Design review of a minibinder against a NifU C-terminal domain protein

The starting design is an 82-residue minibinder that rests its first two helices against a NIF system FeS cluster assembly NifU C-terminal domain-containing protein from Halobacteriaceae. All structures and binding effects here are computed predictions, not experimental measurements.

Target sequence: MSADNSERPTGDVDPERDLTERVETFLARNFPQIQLHGGTAGVEGVDAESGEVWLALGGACSGCGISPMTVGAIQSRLPQEVPEISTVHVDAGGTGGHF

Starting design: SYYEKAYRIVENIVDIAAEMSPKISKEEAAKNMAMDVVVLGIDLDVAREMLRDIFKKKEDKFKWDVDDAYTDMVVDEIKKRQ

On binder helix 1, I9 lies against target P32 and Q33, and N12 hydrogen-bonds to the backbone of target N30. Binder I16, A17 and M20 gather around target M69, with I16 also reaching F31 and A73, while E19 forms a salt bridge with target R77. On helix 2, N32 and M35 cover the target's S67–M69 stretch, D36 hydrogen-bonds to target S67 and T70, and V39 leans on target H37. All changes below are in the binder.

Variant 1, A17F with D36Y, is predicted to be strongly deleterious. No reliable bound arrangement emerges. The rings may be too bulky where alanine met target M69 and aspartate bonded to target S67 and T70.

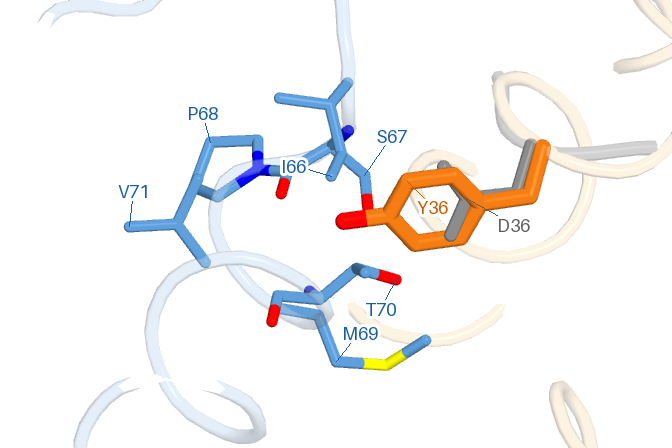
D36Y overlaid on the earlier pose near target S67, M69 and T70, with the old side chain gray, the new one orange and target residues blue. In every panel, a dashed line is a polar contact in that particular model; the description keeps to bonds found in a majority of the models.

Variant 2 combines M20I and D36N, and computed binding drops sharply. Its placement is uncertain. Asparagine keeps aspartate's size but loses its charge, which may weaken the bonds to target S67 and T70, while branched isoleucine may fit target M69 poorly.

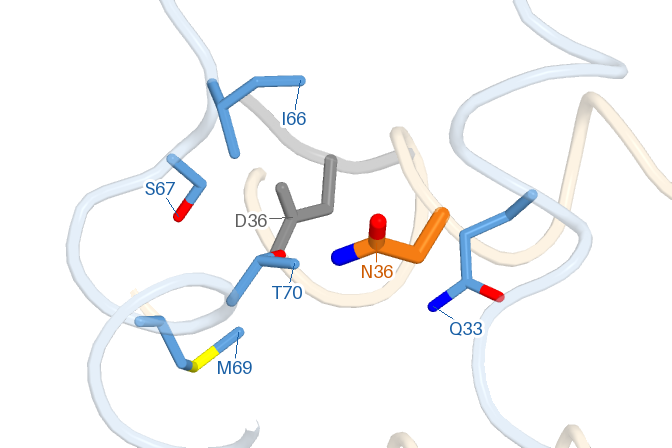
D36N beside target Q33, S67 and T70.

Variant 3, I13L with I24V, is predicted to be neutral and is not kept. Position 13 only grazes the target with either side chain, and loop position 24 gives up a marginal contact with target M69.

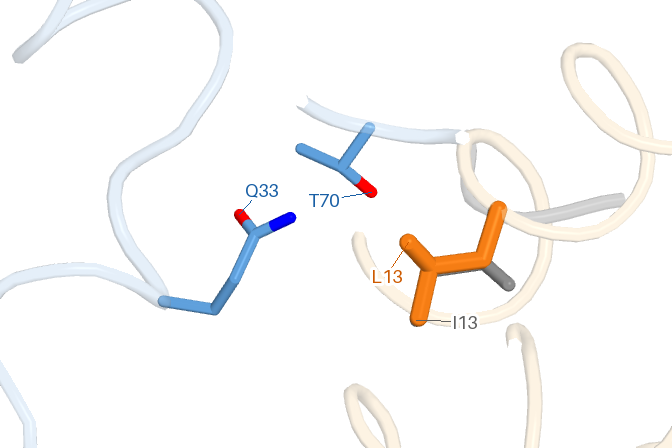
I13L beside target Q33 and T70.

Variant 4, I9G with D36Q, is strongly disfavored by the calculation. It finds no dependable pose. Glycine removes the side chain that met target P32 and Q33 and may loosen the helix, while glutamine removes the charge facing target S67.

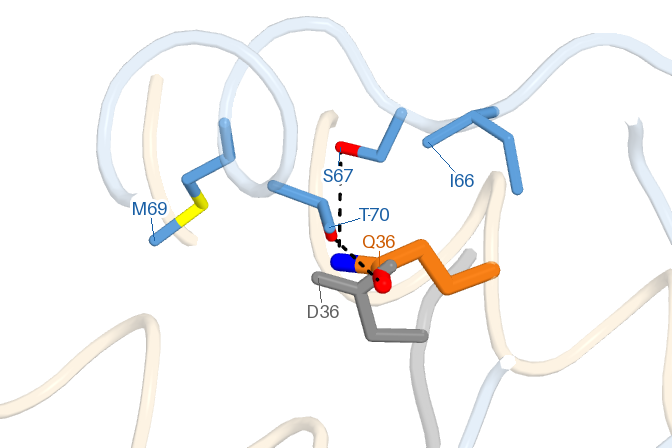
D36Q beside target S67, M69 and T70.

Variant 5, N12F with M33P, is far inferior by the score. The complex is poorly defined. Phenylalanine's side chain cannot hydrogen-bond to target N30, and proline probably distorts helix 2.

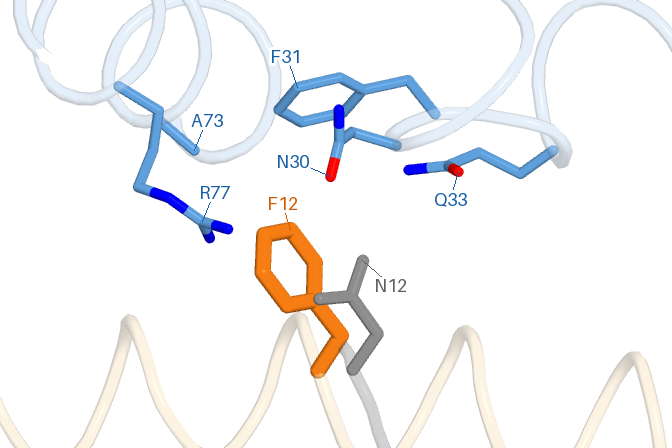
N12F beside target N30, F31 and Q33.

Variant 6 introduces I9L and D36E, and computed binding goes up. Leucine retains target P32 and Q33 and also reaches target L36. Glutamate preserves the bonds to target S67 and T70, adds one to Q33, and rests against G65 and S67. Its extra length plausibly brings the carboxylate to more hydrogen-bond donors, though either change could supply the gain. Binder M20 also now meets target G72, and binder N32 bonds to target S67. This becomes the best design so far, and both changes carry forward.

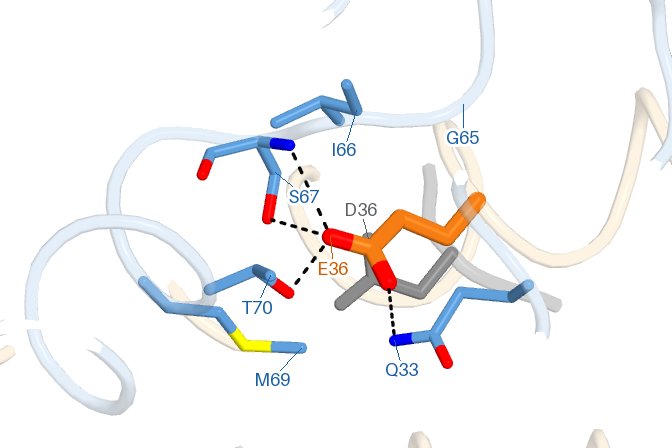
D36E beside target Q33, G65, S67 and T70.

Variant 7, P22D with N32E, is predicted to be deleterious. Glutamate at 32 gains contact with target P68 but loses the hydrogen bond to target S67. Position 22 has no lasting target contact either way, so any effect there may come through the binder's loop shape.

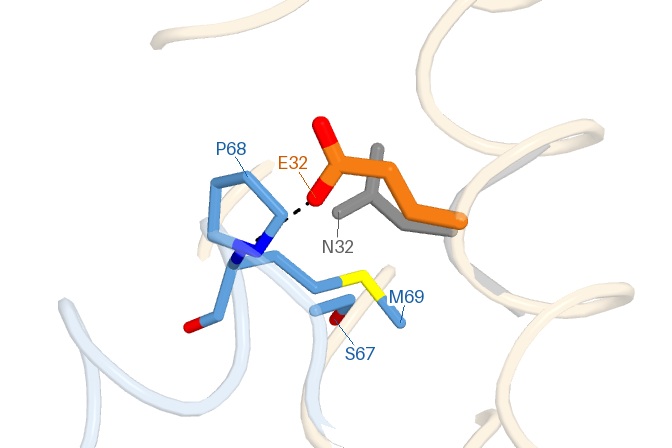
N32E beside target S67, P68 and M69.

With L9S and E19K, variant 8 is heavily disfavored. It cannot be placed with confidence. Serine offers little to the target's P32 and L36 patch, and lysine replaces the salt-bridge partner of target R77 with a like charge.

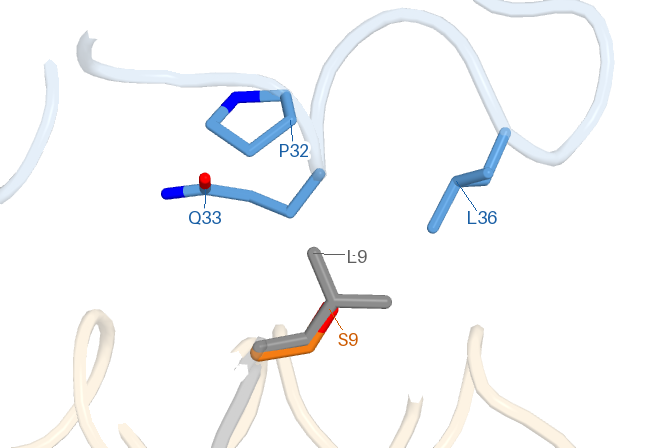
L9S overlaid on the earlier pose near target P32, Q33 and L36.

Variant 9 pairs E19K with I24V, and computed binding falls steeply. Again the pose is unresolved. Since I24V was tolerated in variant 3, the charge reversal opposite target R77 is the likelier cause.

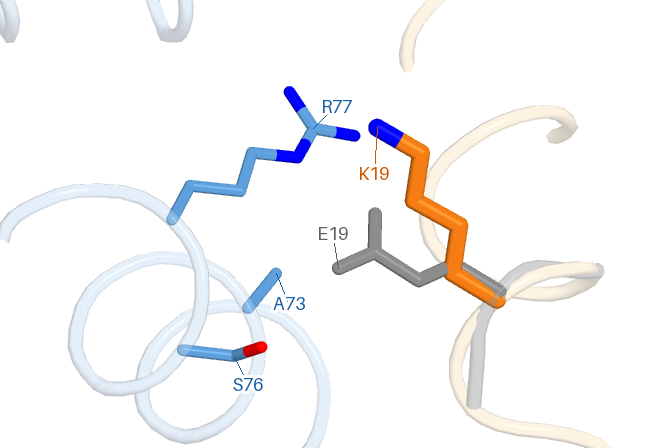
E19K overlaid on the earlier pose near target A73, S76 and R77.

Variant 10, N32D with V39D, is favored by the calculation. Binder D32 loses the hydrogen bond to target S67, keeps the one to the M69 backbone and gains contact with P68. A negative charge may suit this spot, where a target helix begins and exposes its backbone amides. Binder D39 stays against target H37, bonds to it through its own backbone, and also bonds to the backbone of target G65. Binder I13 settles onto target Q33. The two changes cannot be credited separately, and both enter the new best design so far.

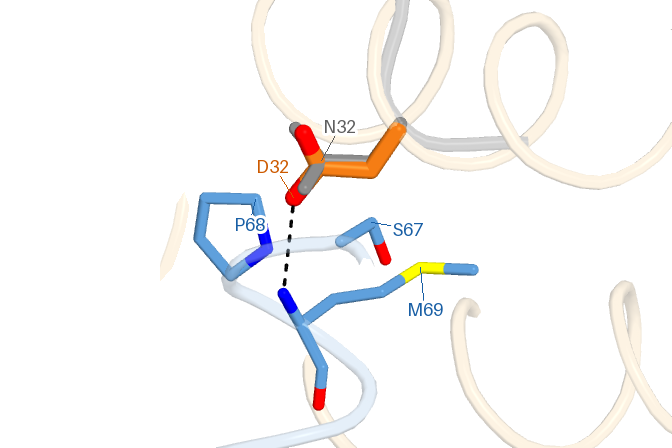
N32D beside target S67, P68 and M69.

Variant 11, E36N with D39Y, is far inferior by the score. The shorter, uncharged asparagine keeps a bond to target S67 but loses those to Q33, T70 and the S67 backbone. Tyrosine lies against target H37 without the hydrogen bonds D39 made. Binder D32 also trades its packing against target S67 and P68 for a bond to S67.

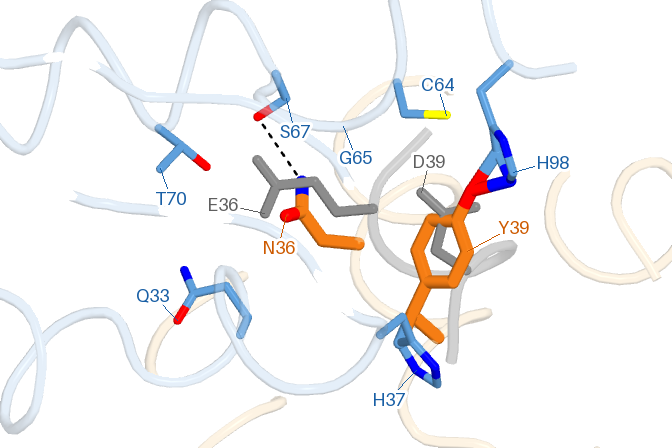
E36N and D39Y beside target Q33, H37, G65, S67 and T70.

Variant 12, E19R with M20L, is predicted to be highly deleterious. No convincing complex forms. Arginine would be expected to repel target R77, and leucine may not follow methionine's flexible fit across target M69, G72 and A73.

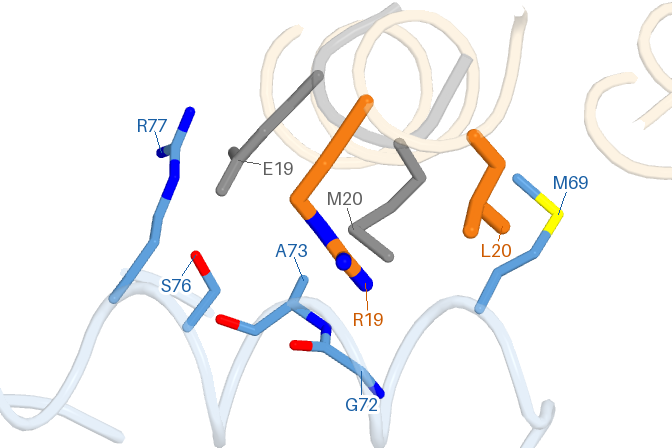
M20L and E19R beside target M69, G72, A73 and R77.

Variant 13, N12T with D39K, leaves computed binding about level and is set aside. Threonine loses the hydrogen bonds to target N30 and Q33. Lysine keeps the contacts with target H37 and bonds to the backbone of G63 instead of G65, suggesting that position 39 does not require a negative charge.

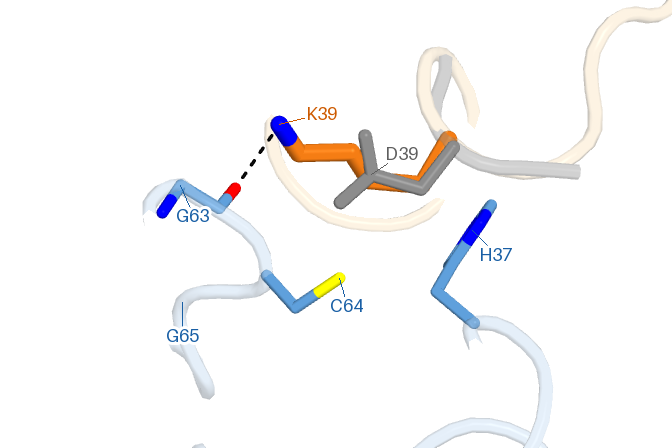
D39K beside target H37, G63 and G65.

Variant 14 makes I16L and E36D, and computed binding goes down. Leucine holds target F31 but releases M69, and the shorter aspartate no longer bonds to target Q33. Binder M20 also loses target M69 and G72, and binder D39 loses its bond to target G65, so both helices appear less well seated.

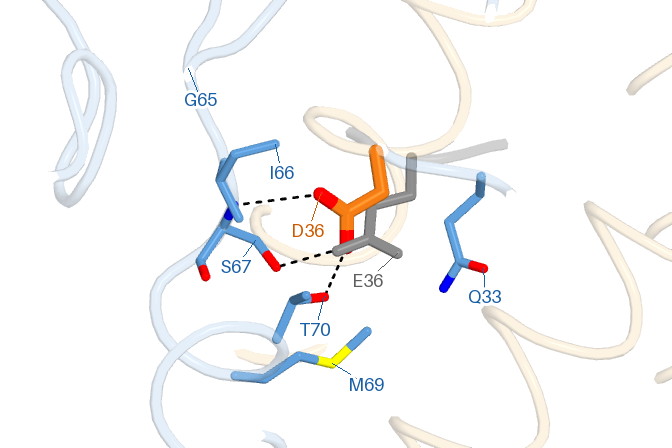
E36D beside target Q33, G65, S67 and T70.

Variant 15, I16A with D32N, is disfavored. Alanine only skims target F31 and M69, probably leaving that hydrophobic patch underfilled. Asparagine regains the bond to target S67 but gives up P68. Binder N12 and E19 find other contacts while losing their respective hydrogen bonds and salt bridge.

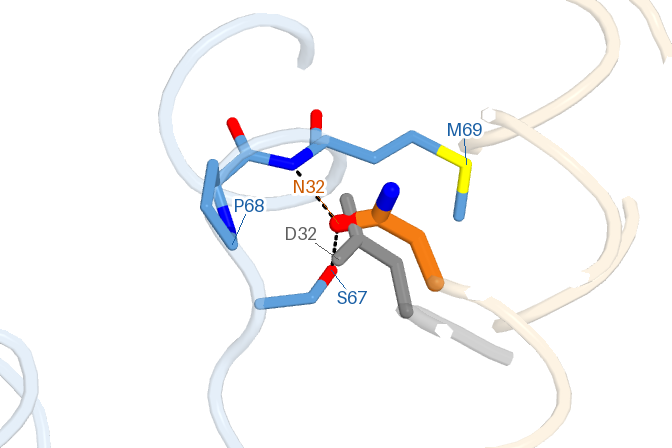
D32N beside target S67, P68 and M69.

Variant 16, N12L with M20W, lowers computed binding greatly. Leucine exchanges the hydrogen bonds to target N30 and Q33 for contact with P32. Tryptophan meets target G72 and A73 but not M69, perhaps because its rigid ring cannot lie where methionine did.

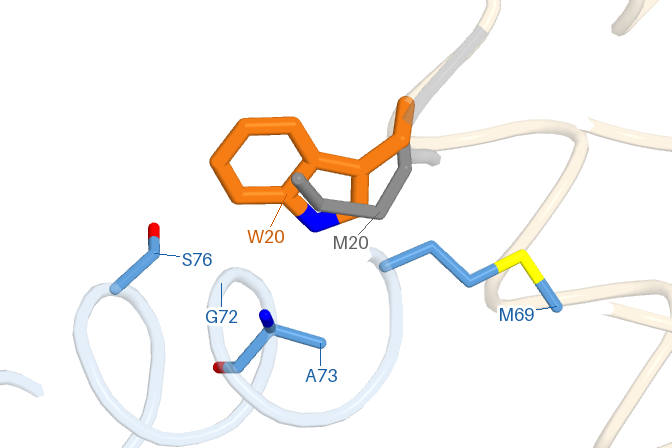
M20W beside target M69, G72 and A73.

Variant 17, N12G with E36L, is strongly disfavored by the calculation. It yields no trustworthy pose. Both changes remove hydrogen-bonding side chains, and leucine would put a nonpolar group against the donors of target Q33, S67 and T70.

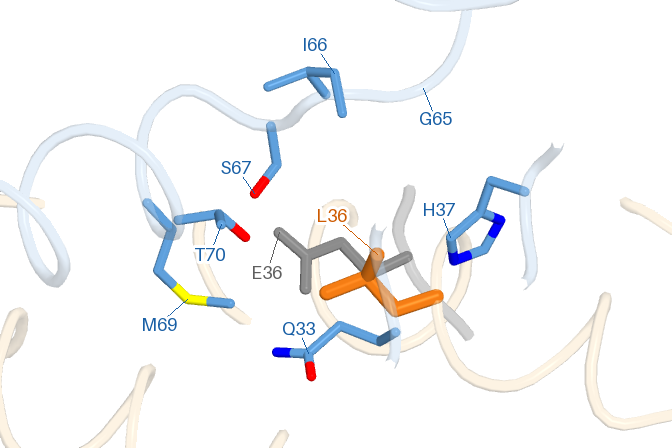
E36L beside target Q33, S67 and T70.

The best design overall is variant 10, which carries I9L, N32D, D36E and V39D. It is far superior to the start by the score, and its interface is predicted with confidence.

Final design: SYYEKAYRLVENIVDIAAEMSPKISKEEAAKDMAMEVVDLGIDLDVAREMLRDIFKKKEDKFKWDVDDAYTDMVVDEIKKRQ

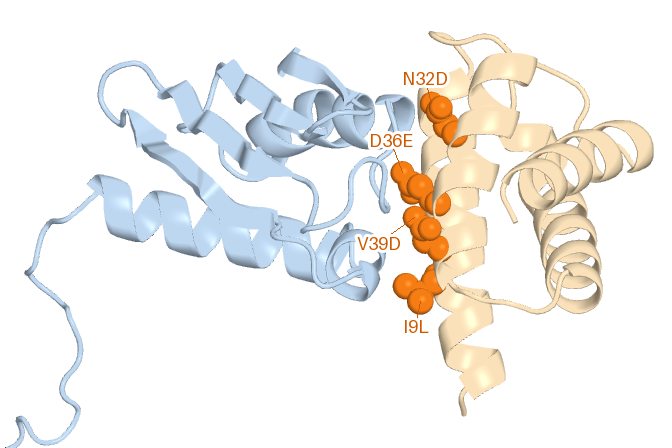
The final complex, with the target pale blue, the binder pale orange and side chains that differ from the start as orange spheres.

The predictions favor a binder that covers the target's hydrophobic patches and places acidic side chains beside them. On helix 2, they favor glutamate at 36, which reaches target Q33, S67 and T70, and aspartate at 32 by the target M69 backbone. Every variant with an uncharged residue at 36 fares much worse, although each also carries another change. Position 39 appears to accept aspartate or lysine, either of which can bond to the target's G63–G65 loop.

On helix 1, the favored pattern is leucine at 9 against target P32 and L36, isoleucine at 16 and methionine at 20 around target M69, and glutamate at 19 opposite target R77. Asparagine or threonine serves at 12, and conservative changes at 13 and loop position 24 seem tolerated. With the caution that all changes come in pairs, the predictions argue against a positive charge at 19, losing the carboxylate at 36, very small residues at 9 or 16, large aromatic rings at the interface positions tried, and proline within helix 2.